User: The target is protein disulfide isomerase PDI3 from Hexamita inflata.

Target sequence: MLFLQFSISALVDATHKFDEKIASSTYLFTLHCAPDCQFCDEMMDIMEDVADYFEDYEDELVIGHANCRIKPEICANHKITEHPTLLLWKGGRKVGEYRGPRNAIVVTEWLKVKVGLDQIKSDIKQEI

Starting minibinder: NKMKEEARALRREILKKGSAQEFLEFLAKFMQRLRAEMGDNGEVKPEQALDVAQSVGWTEELQERFNKELIAFAKKVLAQQ

The predicted pose of the binder on its target:
Amino acid sequence: MLFLQFSISALVDATHKFDEKIASSTYLFTLHCAPDCQFCDEMMDIMEDVADYFEDYEDELVIGHANCRIKPEICANHKITEHPTLLLWKGGRKVGEYRGPRNAIVVTEWLKVKVGLDQIKSDIKQEI
Amino acid sequence: NKMKEEARALRREILKKGSAQEFLEFLAKFMQRLRAEMGDNGEVKPEQALDVAQSVGWTEELQERFNKELIAFAKKVLAQQ
């Protein structure tokens, strides 16, 4: 039982202080959900895996989620009308939206390209 | 649940072995076939694959098809190493 209490995911809850978090992060990638969406549970699991992948890069990219039932103004103010919606933020501005398959590898690779964490691209060049 | 666990394990093994180019080639071929079914017979190169994947409307049927093909691809790649 105690071991489970120390198994903390790198996924950040951005529901509270959302506008502060999007302004203060270099990049922030957020899942926007309401609890009544079955695909939202699947995306939460995916986001946990994505967050764990990027855990050593938190100065460059933070992975988070926001609950629009708890804070409806997040979705209203940012015109988020569908769930799940996955958005990339830089300096308080929306700079991307993920619309691809529900798959942690595709999300991770998309983020690497979008935020300039090019280890995969550098690895490909290493083959030369 | 079992498929989900298998996909997680395969994902971690792919990322660990550094086979991002093979994954992007798989994704490009998948997207090229999908677009051809929709009447767009243009080539999808690996460097375009992520962007092309963003432009498709992902239905449950398409998501399931992608998942099955990805698992098969991942097993092939891991078996070769």

Reply: Every structure and outcome here is computed by prediction, not measured in an assay.

User: What does R8E do in the first trial?

Reply: R8E ranks better and becomes the incumbent. On binder helix 1, Arg8 forms salt bridges with target Asp45 and Asp49, whereas Glu8 only grazes Asp45. Losing favorable charge pairs does not explain the gain.

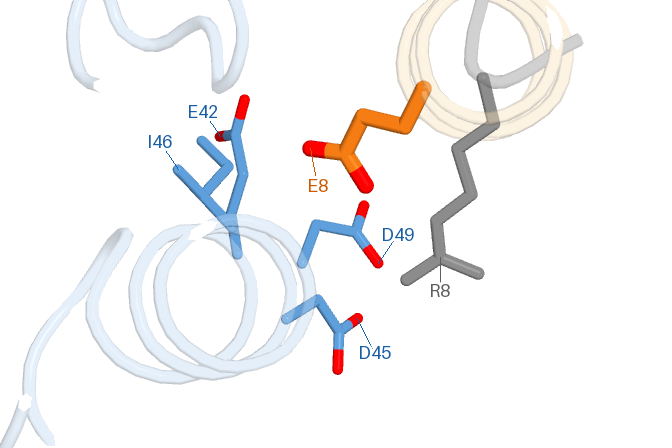
R8E near target Asp45 and Asp49, with the old side chain gray, the new one orange and target residues blue. Throughout, dashed lines are the polar contacts of just the one model drawn; the description keeps to bonds found in a majority of the models.

User: And R11N, on the same helix?

Reply: R11N ranks far worse. Binder Arg11 rests against target Ile105, and with asparagine the binder cannot be placed reliably, so the structural cause is uncertain.

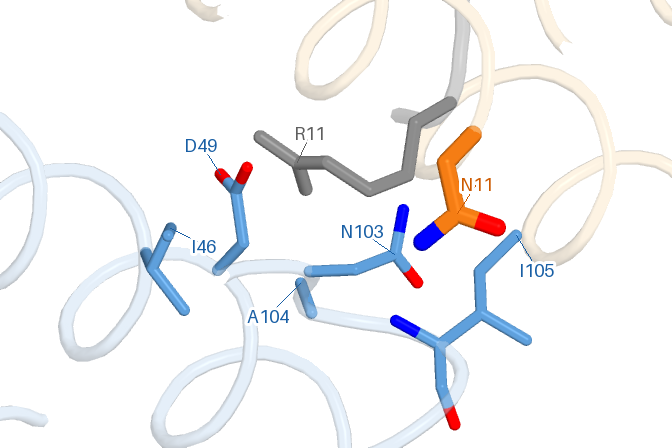
R11N overlaid on the earlier pose, near target Asp49, Ala104 and Ile105.

User: How does I14Y fare?

Reply: I14Y comes out far behind in the prediction. Ile14, on binder helix 1, makes a hydrophobic contact with target Ile105. The larger ring may not fit this design, but there is no dependable pose to confirm that.

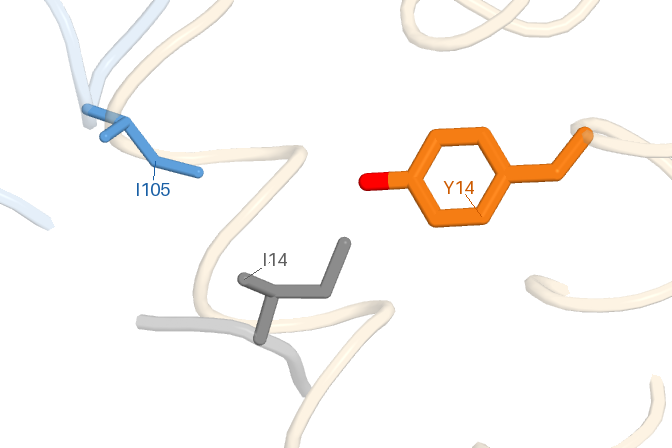
I14Y overlaid on the earlier pose, beside target Ile105.

User: What about F23V in helix 2?

Reply: F23V leaves predicted binding about unchanged and is not kept. Binder Phe23 covers target Ile105 and Val106, while the smaller valine reaches only Ile105. The binder shifts, bringing its Leu15 against target Asp49 and its Ala20 and Leu24 against target Glu109, which may compensate.

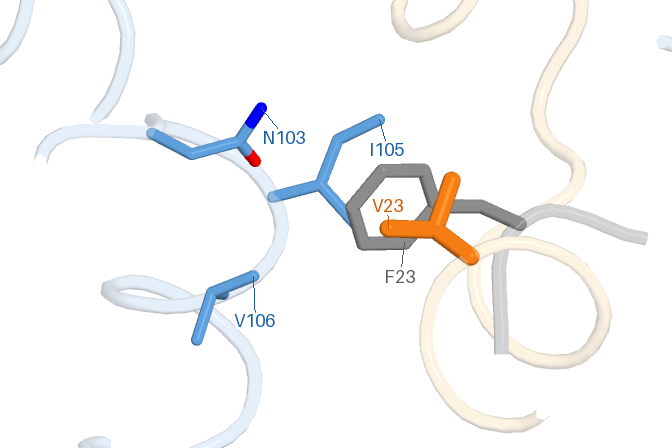
F23V with target Asn103, Ile105 and Val106.

User: And its neighbor, L24A?

Reply: L24A ranks worse. Neither side chain holds a steady contact with the target, so the interface offers no explanation. Leucine may help support the binder's own fold.

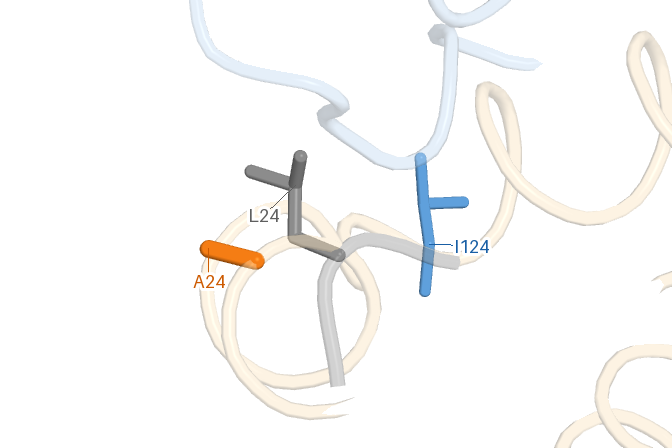
L24A with target Ile124.

User: What happens with L27F?

Reply: The modelled interface deteriorates sharply with L27F. Leu27, on binder helix 2, has no lasting target contact, but phenylalanine reaches target Pro101 and Val106. The pose moves and other contacts form, while binder Arg11 loses target Ile105, and binder Gln54 loses its hydrogen bond to the target Glu97 backbone and its packing against Arg99. The added bulk may push the binder out of a better arrangement.

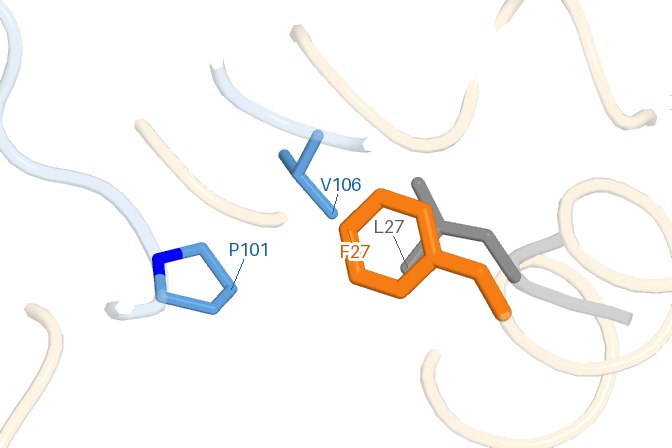
L27F with target Pro101 and Val106.

User: How do E8R, R11S, L34V and L70Y do together?

Reply: This set ranks far better and is carried forward as the incumbent. Restored Arg8 pairs with target Asp45, Glu48 and Asp49 and hydrogen-bonds to the Asp45 backbone. Binder Ser11 keeps the contact with target Ile105. On binder helix 4, Tyr70 also meets Ile105, where leucine only brushed target Asn103. Position 34, on helix 2, stays out of contact.

Elsewhere, binder Lys4 gains a salt bridge to target Glu42 and binder Ala20 meets target Glu109, though binder Gln54 loses a hydrogen bond to target Gly100. Charge pairing and fuller cover of Ile105 plausibly help, but no single swap can take the credit.

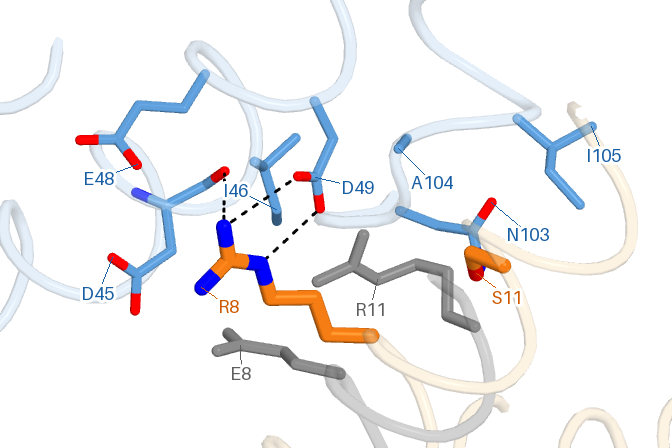
E8R and R11S with target Asp45, Glu48, Asp49 and Ile105.

User: What does Q81K do?

Reply: Q81K ranks about the same, so the incumbent stays. Neither residue at the binder's C-terminus steadily touches the target, and the contact between binder Ala20 and target Glu109 disappears at no evident cost.

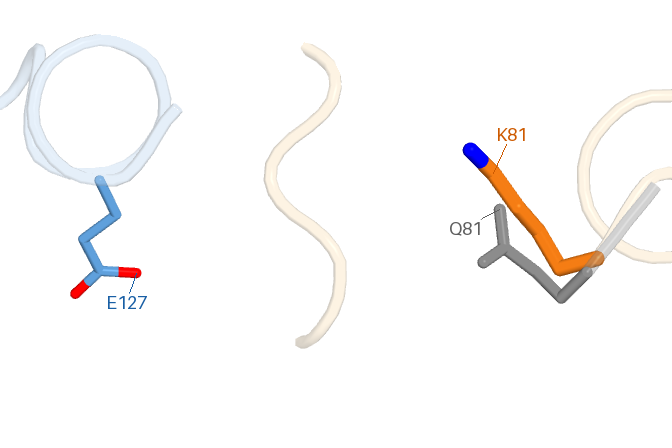
Q81K with target Glu127.

User: And E60A in helix 4?

Reply: Predicted binding is essentially unchanged by E60A, which is not kept. Binder Glu60 forms a salt bridge with target Arg102, while alanine merely skims target Phe39. Binder Gln54 regains its bond to target Gly100, and binder Ala53 leaves target Pro101. The salt bridge appears dispensable.

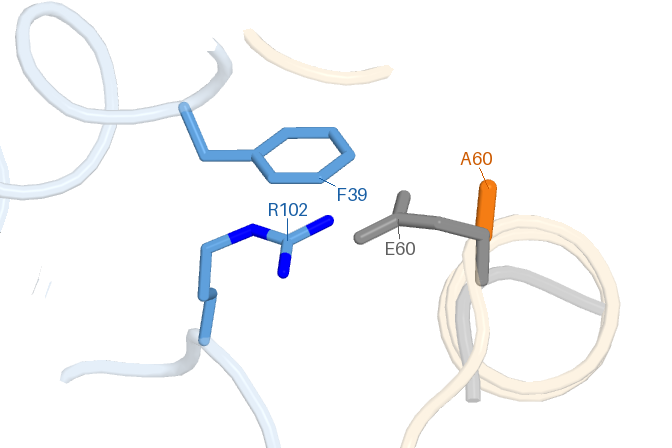
E60A with target Phe39 and Arg102.

User: How about S11Y?

Reply: S11Y is predicted to weaken binding. Binder Ser11 touches only target Ile105, and tyrosine adds Asp49 and Ala104. The extra contact does not pay, perhaps because the rigid ring crowds this spot or shields Asp49 from water.

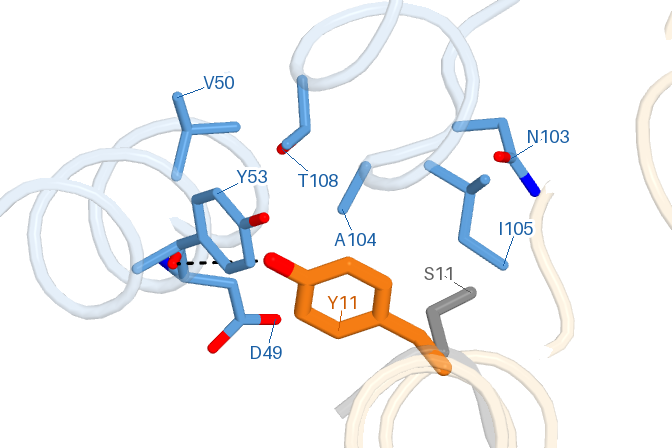
S11Y with target Asp49, Ala104 and Ile105.

User: What comes of L50I in helix 3?

Reply: L50I comes out level in the prediction and is dropped. Both side chains lie against target Val106 and Glu109, and isoleucine adds Trp110. Either hydrophobic shape seems to serve.

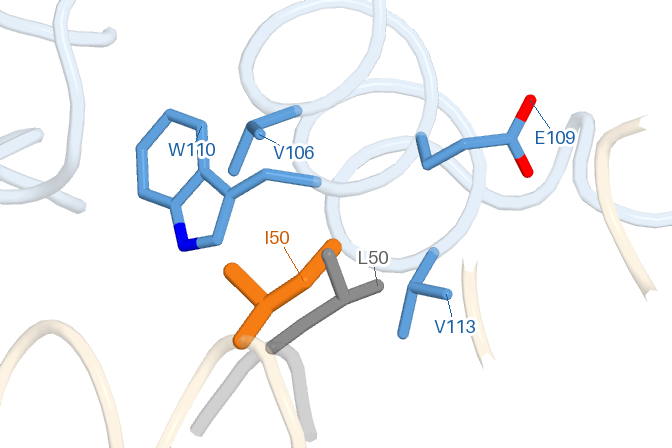
L50I with target Val106, Glu109 and Trp110.

User: And Y70R?

Reply: Predicted binding is greatly reduced by Y70R. Binder Tyr70 sits against target Ile105, and the arginine variant has no reliable placement. A flexible, charged side chain is probably a poor substitute for a ring on that hydrophobic surface.

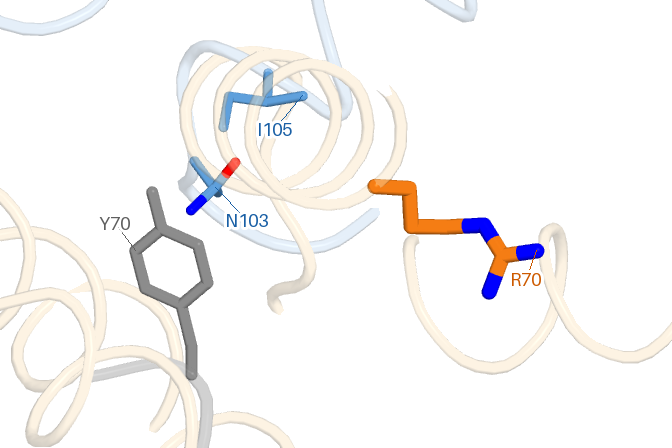
Y70R overlaid on the earlier pose, near target Asn103 and Ile105.

User: What about Q21R?

Reply: Q21R ranks alongside the incumbent without replacing it. This helix 2 position has no stable target contact either way. Binder Lys4 ends up near the similarly charged target Arg102, with no clear penalty.

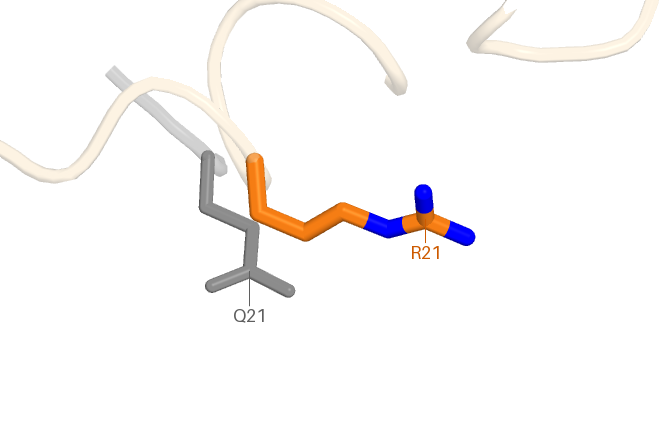
Q21R, with no target residue close enough to draw.

User: How does the trial combining R8N, Q54Y, W58A and F66L go?

Reply: The combination comes out far behind in the prediction. Binder Asn8 lacks arginine's salt bridges to the acidic patch. On helix 3, Tyr54 keeps target Trp110 but gives up glutamine's contact with Tyr98 and its hydrogen bond to the Arg99 backbone. In the binder's following loop, Ala58 loses tryptophan's packing over target Gly100 and Pro101. On helix 4, Leu66 retains target Pro101 but not Asn103. The pose also shifts, and the blame cannot be assigned to one swap.

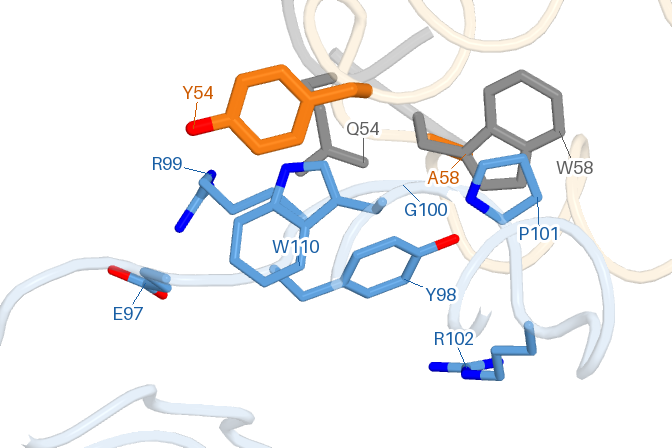
Q54Y and W58A with target Tyr98, Arg99, Gly100, Pro101 and Trp110.

User: And K4Y in helix 1?

Reply: The modelled interface holds about steady with K4Y, so Lys4 stays. Tyrosine trades the salt bridge with target Glu42 for hydrogen bonds to that residue's backbone and to target Asp45, apparently an even exchange.

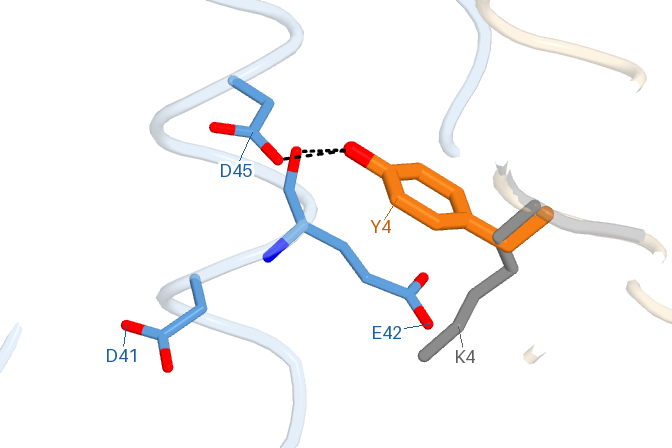
K4Y with target Asp41, Glu42 and Asp45.

User: What about S11E, I14V, E60K and F66L together?

Reply: These swaps rank about the same as the incumbent and are not kept. Binder Glu11 leaves target Ile105 to hydrogen-bond with Asn103 and the Ala104 backbone, while binder Val14 still touches Ile105. Binder Lys60 loses the pairing with target Arg102, and binder Leu66 holds only target Pro101. Gains and losses may cancel, or each may be small.

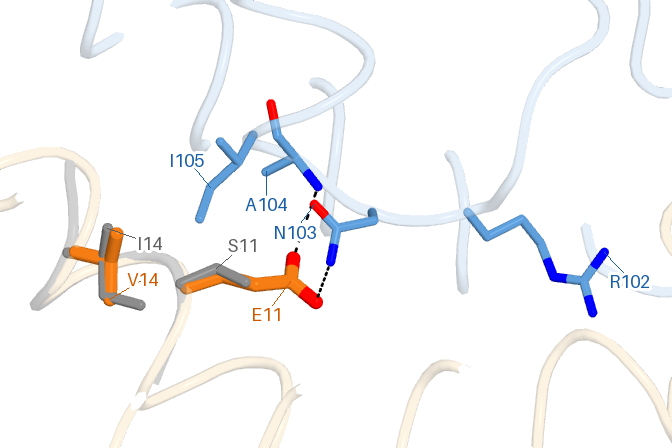
S11E and I14V with target Asn103, Ala104 and Ile105.

User: And R8K, G18S, L24E and W58D?

Reply: Together they are predicted to weaken binding greatly. Binder Lys8 bridges only to target Asp45, losing Glu48 and Asp49. Binder Glu24 brings negative charge close to target Glu109, and binder Asp58 abandons target Gly100 and Pro101. Ser18, in a binder loop, makes only glancing contact, as glycine did. Fewer salt bridges, repulsion and lost packing could all contribute.

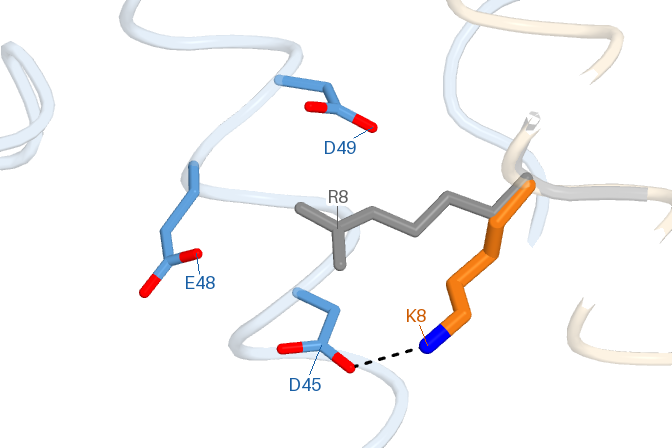
R8K with target Asp45, Glu48 and Asp49.

User: What does I14Y do on the present incumbent?

Reply: Here I14Y ranks better and is kept. Like isoleucine, Tyr14 lies against target Ile105. Binder Gln54 regains its hydrogen bond to the target Gly100 backbone, while binder Ala20 and Ala53 lose target Glu109 and Pro101, respectively. The same swap ranks far worse before E8R, R11S, L34V and L70Y, so its surroundings matter. The small Ser11 may leave room for the ring, though no trial isolates that.

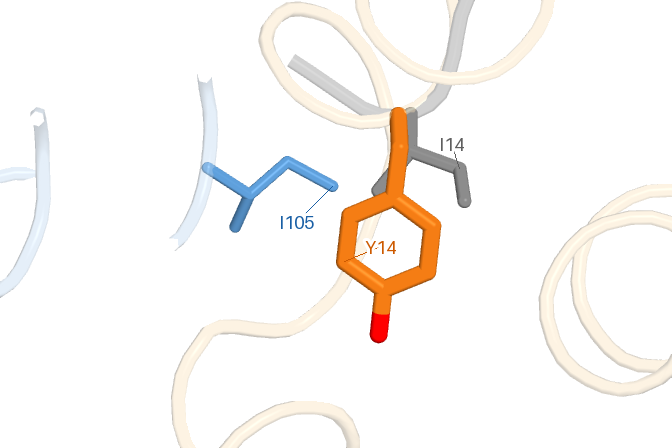
I14Y with target Ile105.

User: Which design is best overall?

Reply: The last incumbent, which ranks far better than the start and has a confidently predicted interface. It differs from the start by R11S, I14Y, L34V and L70Y.

Final sequence: NKMKEEARALSREYLKKGSAQEFLEFLAKFMQRVRAEMGDNGEVKPEQALDVAQSVGWTEELQERFNKEYIAFAKKVLAQQ

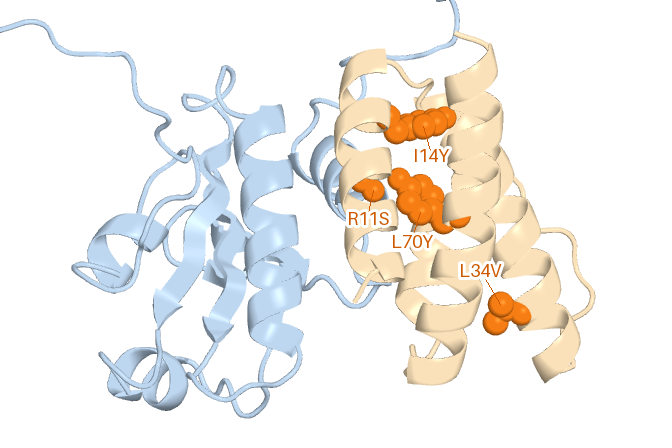
The whole final complex, with the target pale blue, the binder pale orange and side chains that differ from the start as orange spheres.

User: What does this target want from a binder?

Reply: The predictions favor hydrophobic and aromatic cover around target Ile105, supplied by binder Tyr14, Leu15, Phe23 and Tyr70, with a small Ser11 alongside. The ring at position 14 depends on its background, and valine is tolerated at 23.

Along the target loop from Tyr98 to Asn103, the best design offers backbone hydrogen bonds from its Gln54 and Gln63, and rings against target Pro101 from its Trp58 and Phe66. Both trials that remove Trp58 rank far worse, though each includes other swaps. Nearby, binder position 50 accepts leucine or isoleucine.

Binder Lys4, Arg8 and Arg12 complement the target's acidic Glu42, Asp45, Glu48 and Asp49. The case for individual salt bridges is weaker, since R8E ranks better in the starting design, and Lys4 and Glu60 are each replaceable.

The predictions disfavor asparagine or tyrosine at binder position 11, alanine at 24, phenylalanine at 27 and arginine at 70. They favor preserving the fit around target Ile105 and Pro101 over simply adding contacts.